# Designing an antibody Fv against a bacterial DUF4258 domain-containing protein

The target was a bacterial DUF4258 domain-containing protein: MINHILSLIDNNEYYITQHAHIEMYEELYTIEDVILGIKNGEIIEQYPEHKRGPCCLISGKTNKNRPIHIVTTTTQEKLIIITVYEPTKPKWISPTKRG

The starting Fv, numbered sequentially along its heavy (H:) and light (L:) chains, was: VH: QVQLVQSGAEVRKPGASVTVSCKTSGYTFDDYLLVWVRQAPGQGLEWMGVIALEDGKAYFAQKFKGRVTLTRDTSTSTVFMELSSLRSDDTAIYYCARDDNSGALLSIFRSLGFWGQGTLVTVSS VL: DIVMTQSPLSLPVTPGEAASISCRSSQSLLYTNGNNLLDWYLQKPGQSPQLLIYLASKQGTGVPHRFSGSGSGTEFTLKISRVEAEDVGVYYCMQSLSPRTFGQGTKVEIK

Structure prediction before any mutation:
């Protein structure tokens, strides 16, 4: 799963939804932050019943060591980045653990 | 072909509000973000904000937060920009532009390739 | 916010001469795949802005080859190899790495 995601990233085979674009503005993440977060991150949740097909939550970090969560599709020929946010309390007591 | 056609010039007094419309044609309305940029007389271009037309979510530059509202009417392919509590320094030409990915496969290359004709808003006492 | 600084702000030219406009950003615009997220726009008198150059060096659709862009990181240049009368107007650089910001503009006019 993660190797497929990383392969799509390396081949520039990804899209960012309109929703995720607005979230990047709100959270002050660049596209570089998102890509690095995926590359250095780990899958911490899976959502097999999502509307866009199977997707997962990746927890990673930016160059400035900010935590970043990325929800992306897992099985499509293109990687669709659906949601991007910074995990914060109380919903997340750490970047990998829900509160 | 892609067209963005804006509403006509407006004159307002300080403290009032104004709405500028941007009607799109020649493409699928909700496939792209739409941005707003203004230009005061003799001045440069200033980014105001962006709206996602798929769900209506918007982001505004800090200078305009609390005074600007972006909405859309999908049935008429039209975006509306409302600026409230007008001041004389809000006198400007207001542009809408399509936020598109010129010449690239991926959405990371976002350029403003299509612009409306501009709408002059004059705020005077 | 990423600050974009252009120079010169006014550039009188003689038709047939070359012209050069500089744009500096307060932080690097270089994306990890080697692309710079920097556009150039021309606003001719009485018109809306039009895209000239994207990704620092790539020409927009229908843009004459006399326009070229170069640079990387924080330093960018737009060149017009032989200025024509129709090239008058205000030139803006814009970054798209974060919420967009424009340079102040460079007014090109025939002297």
């Amino acid at each position: 799963m993660i190797n497929h995601i990383l392969s799509l990233i390396d081949n520039n085979e990804y899209y960012i939804t309109q929703h995720a674009h607005i979230e990047m503005y709100e959270e002050l993440y660049t596209i570089e932050d998102v890509i690095l977060g995926i590359k250095n991150g780990e899958i911490i949740e899976q959502y097999p019943e999502h509307k866009r097909g199977p997707c997962c939550l990746i927890s990673g970090k930016t160059n400035k060591n900010r935590p970043i969560h990325i929800v992306t599709t897992t099985t499509q020929e293109k990687l669709i980045i659906i949601t991007v946010y910074e995990p914060t309390k109380p919903k997340w007591i750490s970047p990998t653990k829900r509160g | 072909q892609v067209q963005l056609v804006q509403s006509g010039a407006e004159v307002r007094k300080p403290g009032a509000s104004v709405t500028v419309s941007c009607k799109t044609s020649g493409y699928t309305f909700d496939d792209y973000l739409l941005v707003w940029v203004r230009q005061a007389p003799g001045q440069g271009l200033e980014w105001m904000g962006v709206i996602a037309l798929e769900d209506g979510k918007a982001y505004f530059a800090q200078k305009f937060k609390g005074r600007v509202t972006l909405t859309r009417d999908t049935s008429t392919s039209t975006v509306f920009m409302e600026l409230s509590s007008l001041r004389s320094d809000d006198t400007a030409i207001y542009y809408c532009a399509r936020d598109d990915n010129s010449g690239a496969l991926l959405s990371i290359f976002r350029s403003l390739g299509f612009w409306g004709q501009g709408t002059l808003v004059t705020v005077s006492s | 916010d990423i600050v974009m600084t252009q120079s010169p702000l006014s550039l009188p030219v003689t038709p047939g001469e070359a012209a050069s406009i500089s744009c500096r950003s307060s932080q690097s615009l270089l994306y990890t795949n080697g692309n710079n997220l920097l556009d150039w726009y021309l606003q001719k008198p009485g018109q809306s802005p039009q895209l000239l150059i994207y990704l620092a060096s790539k020409q927009g659709t229908g843009v004459p080859h006399r326009f070229s862009g170069s640079g990387s990181g924080t330093e960018f240049t737009l060149k017009i190899s032989r200025v024509e009368a129709e090239d008058v107007g205000v030139y803006y650089c814009m970054q798209s790495l974060s919420p967009r910001t424009f340079g102040q503009g460079t007014k090109v006019e025939i002297k």

All structures and binding outcomes here came from computed predictions of the interface, not from measurements.

## Around target Q18 and H21

The first mutant was H:D30S/H:D31G. H:D30 hydrogen-bonded through its backbone to target Q18 (target residues carry no prefix), which H:D31 only grazed. With both edits in place, the binder was predicted to match the starting design, which remained the reference. Both contacts persisted, suggesting that neither needed an acidic side chain.

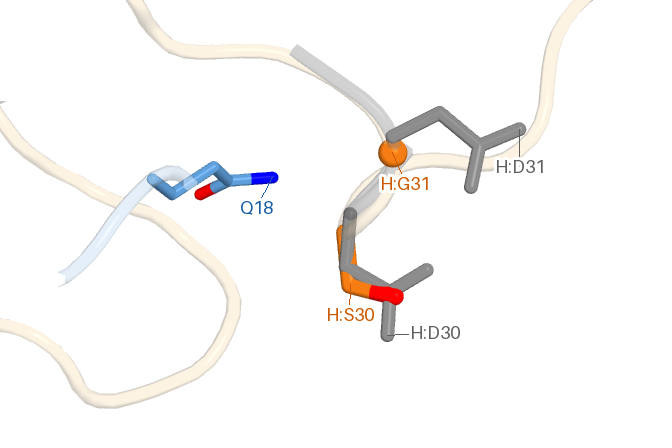
H:D30S/H:D31G beside Q18, with old side chains in gray, new ones in orange and target residues in blue. The close-ups each come from a single predicted structure, whose polar contacts are dashed; only those that persist from model to model count as bonds in the text.

H:R110A shortened a CDR-H3 arginine that hydrogen-bonded to H21 and lay against it. Predicted binding showed a loss relative to the reference. Alanine made no lasting contact, probably because it had neither the reach nor the polar tip of arginine.

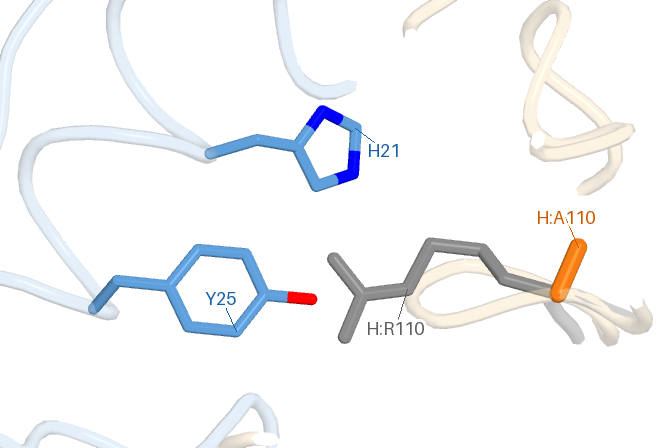
H:R110A with target H21 and Y25.

## CDR-L1, CDR-L3 and their surroundings

L:Y31M replaced a tyrosine that hydrogen-bonded to Y14 and rested on I31 and E32. Predicted recognition of the target was better, and this mutant became the reference. Methionine gave up the hydrogen bond but kept the packing. Elsewhere, new contacts formed with Q18, Y25 and K78, while some with H19 and I22 disappeared. The flexible side chain may have let the whole Fv settle more favorably.

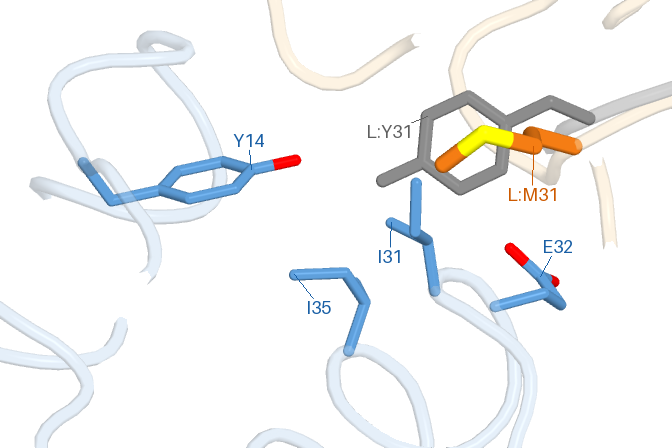
L:Y31M with target Y14, I31, E32 and I35.

In H:L106Y/L:P99T, the original leucine only brushed N12, and the proline sat against Y25. The mutant was predicted to outperform the reference and replaced it. The new residues made much the same contacts, but L:L97 gained a backbone-to-backbone hydrogen bond with I31, and L:S98 now touched T30. Removing proline may have freed CDR-L3 to approach the target, although neither edit was tested alone.

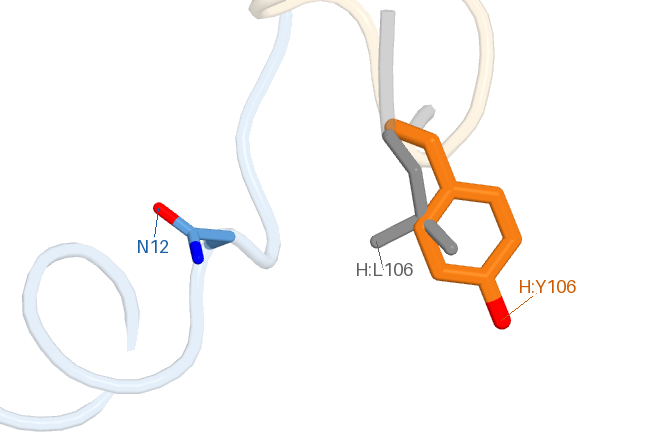
H:L106Y next to target N12.

Next came H:A58T/L:L97Y. The alanine lay at the edge of I22, while the leucine packed against T30 and made the new backbone bond to I31. The computed result was a loss in binding. Threonine stayed peripheral. Tyrosine touched T30 and E32, but the I31 bond and the L:S98 contact with T30 vanished, suggesting that the ring displaced the loop.

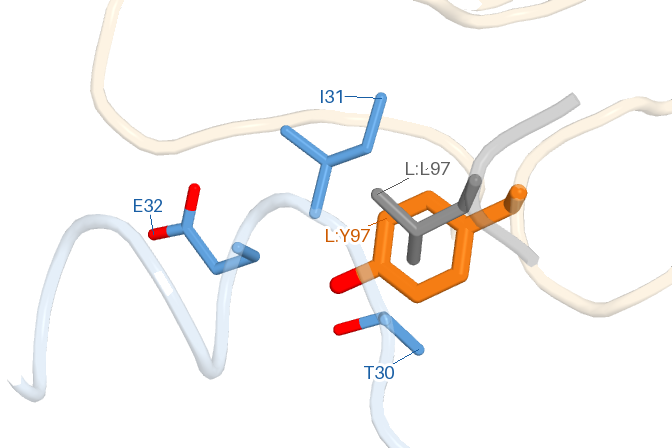
L:L97Y with target T30, I31 and E32.

L:L97M/L:T99P changed the same leucine and restored proline where threonine had rested on Y25. Recognition was predicted to be poorer. Methionine kept the I31 bond and touched T30 and E32, and proline still met Y25, but L:S98 again left T30. This fitted a preference for threonine at L:99, though methionine could also have been responsible.

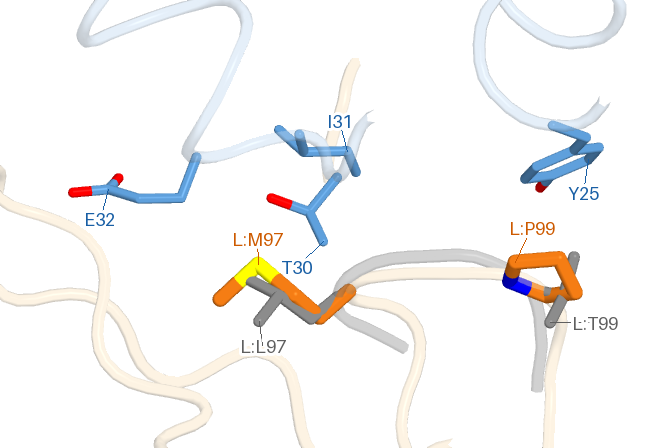
L:L97M/L:T99P with target Y25, T30, I31 and E32.

L:R100P replaced an arginine that had initially hydrogen-bonded to Y25 but now scarcely reached it. The binder was predicted to underperform the reference by a wide margin. Proline packed against Y25, as did H:W47 and H:R110, yet three hydrogen bonds broke: H:D31 to Q18, L:N33 to N12 and L:L97 to I31. Proline restricts the backbone and lacks an amide hydrogen, so it probably reshaped CDR-L3 and shifted the Fv.

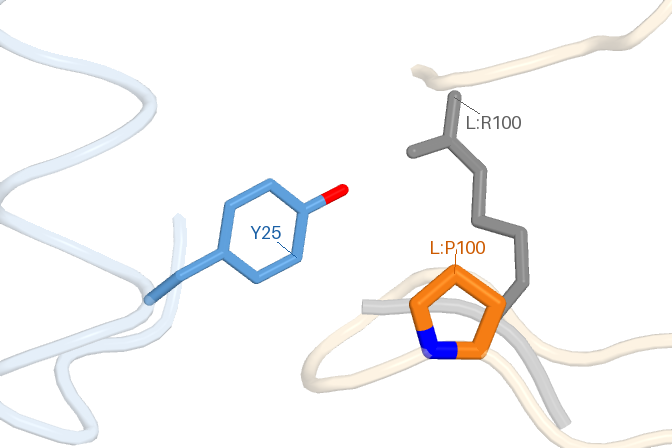
L:R100P beside target Y25.

L:T32S removed a methyl group from a residue that touched E32 and L36 and made a backbone hydrogen bond to E32. Predicted binding was on a par with the reference, which was kept. Serine retained that bond and traded the packing for a side-chain hydrogen bond to E32, apparently an even exchange.

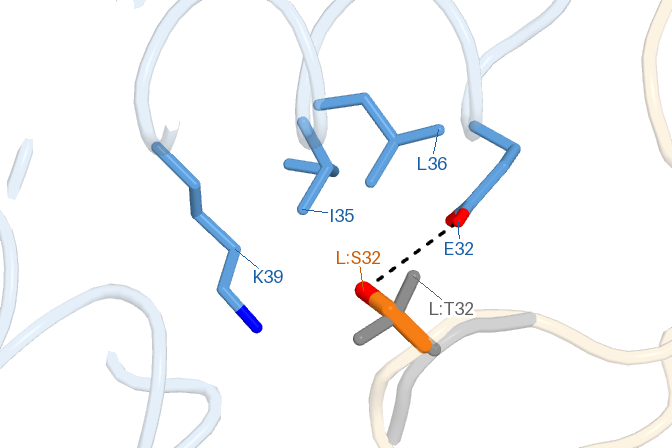
L:T32S with target E32, I35, L36 and K39.

## CDR-H2 and the two CDR3 loops

H:A52D put a charge in place of an alanine nestled against Q18 and I22. Predicted recognition was far poorer. The mutant could not be placed reliably on the target, so its contacts were unknown. A carboxylate in this snug spot would likely be both crowded and stripped of water.

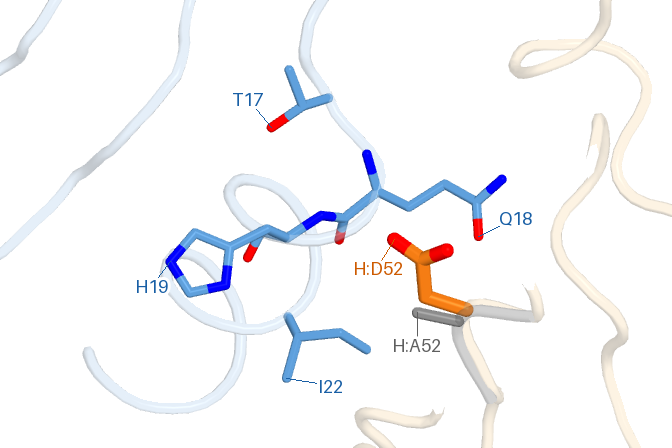
H:A52D laid onto the earlier design's pose, with target T17, Q18, H19 and I22.

L:L97S returned to the leucine that touched T30 and bonded to the I31 backbone. The binder was predicted to match the reference, which stayed unchanged. Serine lost the packing but preserved the bond, and L:L37 picked up contact with I31. Backbone placement seemed to matter more here than a hydrophobic side chain.

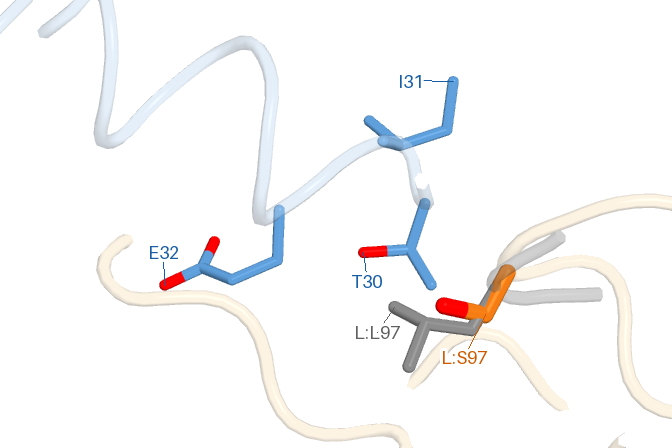
L:L97S with target T30, I31 and E32.

H:S107R/L:L97V altered that leucine along with a serine that skimmed Y14, Y15 and I16. The computed result was a large loss in binding. Arginine found no stable partner. Valine still touched T30, but the I31 bond and the L:S98 contact were gone. Arginine may have been too bulky beside the target strand, or valine may have disturbed CDR-L3; the pair could not separate these explanations.

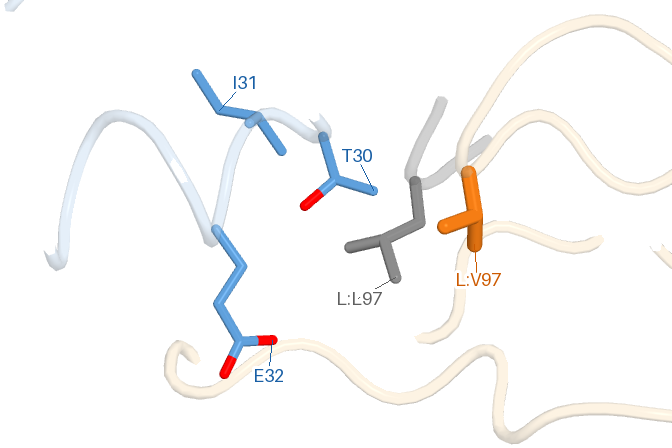
L:L97V with target T30, I31 and E32.

H:V50L/H:R110P changed two partners of Y25: the valine packed against it, and the arginine now hydrogen-bonded to it. Predicted recognition was poorer. Leucine maintained the packing, whereas proline lost touch with the target. Given the earlier alanine result, removing the arginine was the likelier cause.

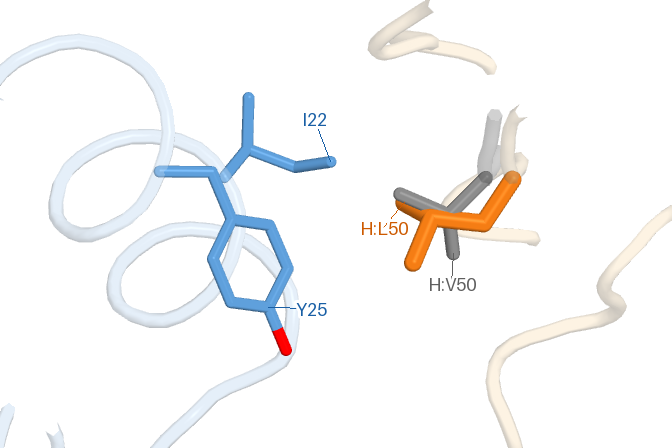
H:V50L with target I22 and Y25.

L:L97Y was then tried alone, again replacing the leucine beside T30 and I31. The binder was predicted to underperform the reference. Tyrosine touched T30, but the I31 bond and the L:S98 contact were lost once more, despite new packing of H:W47 on Y25. This edit was therefore enough to lower predicted binding without H:A58T.

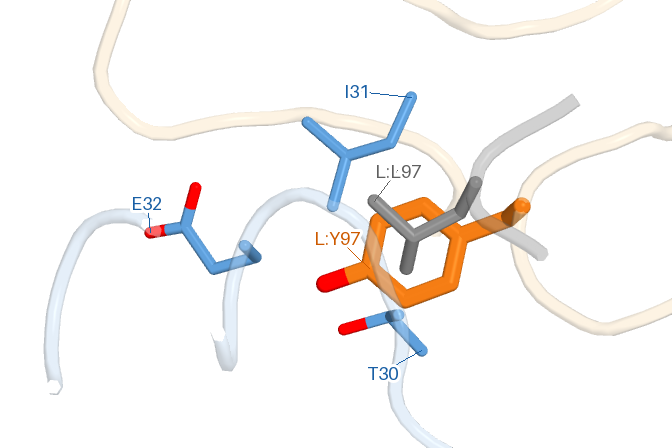
L:L97Y as a single edit, with target T30, I31 and E32.

H:A104M/L:L97I swapped the same leucine for its isomer and lengthened an alanine that lightly touched Y14. Predicted binding showed parity, and the reference was retained. Methionine made no persistent contact, while H:Y106 reached K78. Isoleucine kept both of leucine's interactions, and L:S98 stayed on T30, suggesting an undisturbed loop.

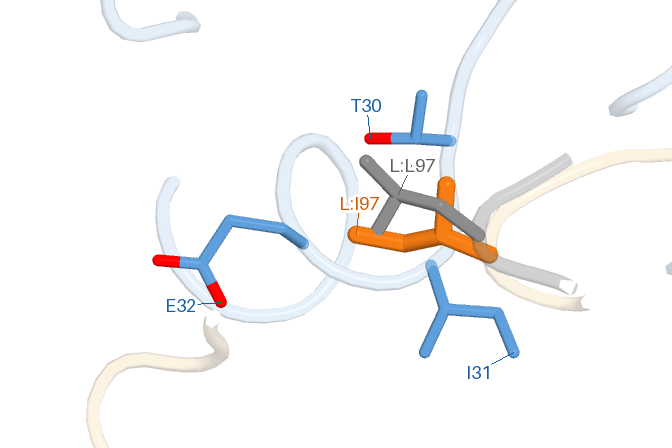
L:L97I with target T30, I31 and E32.

## The heavy chain along the target's helix and strands

H:Y59H replaced a tyrosine lying across I22, Y25 and E26. Predicted recognition was intact, and the reference did not change. Histidine lost I22 but still covered Y25 and E26, which apparently sufficed.

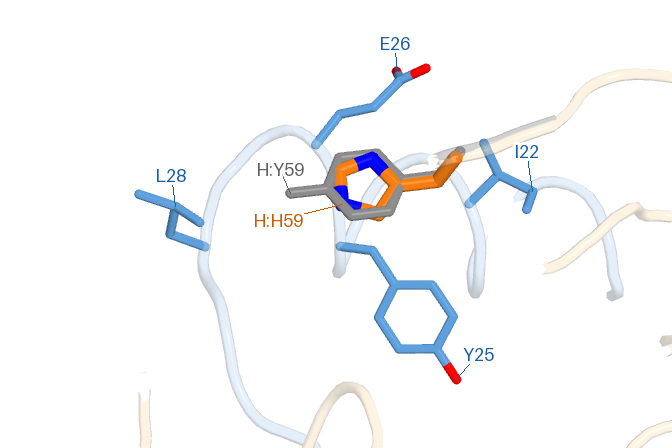
H:Y59H with target I22, Y25, E26 and L28.

In H:L53T/H:G103E, the leucine had bonded to Q18 through its backbone, and the glycine had no regular partner. The mutant was predicted to outperform the reference and took its place. Threonine added a side-chain hydrogen bond to Q18. Glutamate packed against Y15, K78 and I80 and made a backbone hydrogen bond to K78. H:N101 also reached Y15, and H:Y106 met E13 and Y14, although H:D31 and H:E54 each lost a Q18 contact. The wider CDR-H3 footprint and the extra bond could both have contributed.

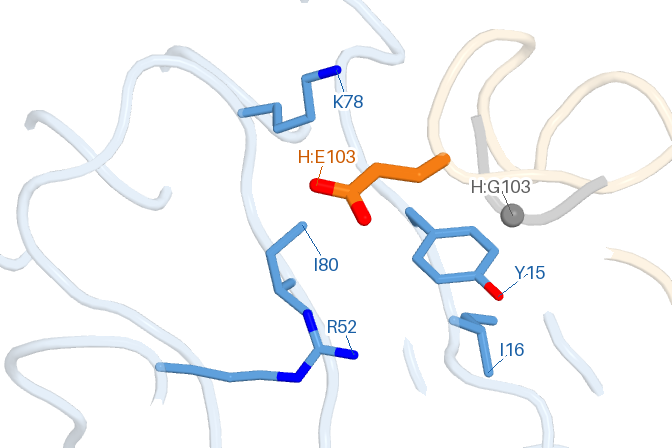
H:G103E with target Y15, I16, R52, K78 and I80.

H:D30N/H:Y59I changed the aspartate whose backbone bonded to Q18 and the tyrosine now resting on Y25 and E26. Predicted binding was level with the reference, so neither edit was kept. Asparagine preserved the bond, and isoleucine covered I22, Y25 and E26, suggesting that H:59 did not require a ring.

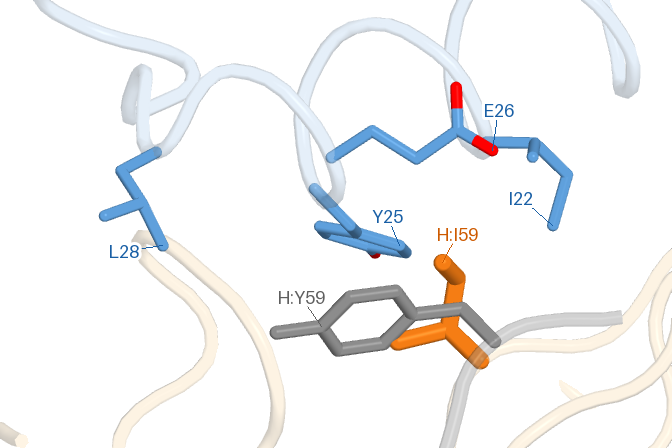
H:Y59I with target I22, Y25, E26 and L28.

## The interface as a whole

The best design carried H:L53T/H:G103E/H:L106Y/L:Y31M/L:P99T. It had a confidently modelled interface and was predicted to bind far better than the starting Fv.

Its sequence was: VH: QVQLVQSGAEVRKPGASVTVSCKTSGYTFDDYLLVWVRQAPGQGLEWMGVIATEDGKAYFAQKFKGRVTLTRDTSTSTVFMELSSLRSDDTAIYYCARDDNSEALYSIFRSLGFWGQGTLVTVSS VL: DIVMTQSPLSLPVTPGEAASISCRSSQSLLMTNGNNLLDWYLQKPGQSPQLLIYLASKQGTGVPHRFSGSGSGTEFTLKISRVEAEDVGVYYCMQSLSTRTFGQGTKVEIK

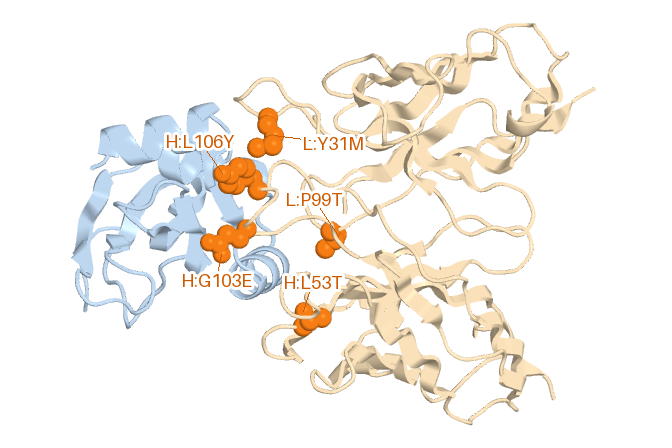
The final complex, with the target in pale blue, the binder in pale orange and side chains that differ from the start as orange spheres.

On the Q18–E26 helix, the predictions favored backbone hydrogen bonds to Q18 from H:30, H:53 and H:54, a small uncharged residue at H:52, and arginine at H:110 within reach of H21 and Y25. H:K57 formed a salt bridge with E26, though it was never varied. Tyrosine, histidine and isoleucine all served at H:59.

Around T30–I35, they favored flexible, hydrophobic methionine at L:31 and a small hydroxyl-bearing residue at L:32. They also favored a CDR-L3 shape that kept L:97 bonded to the I31 backbone and L:S98 against T30, as seen with leucine, isoleucine or serine at L:97 and threonine at L:99.

At Y14–I16, K78 and I80, the favored design made broad CDR-H3 contact through H:N101, H:E103, H:Y106 and H:S107. The glutamate and tyrosine each arrived with another edit, so their individual value remained uncertain.

The predictions argued most strongly against aspartate at H:52, proline at L:100 and the H:S107R/L:L97V pair. They also disfavored tyrosine at L:97 and the loss of H:R110.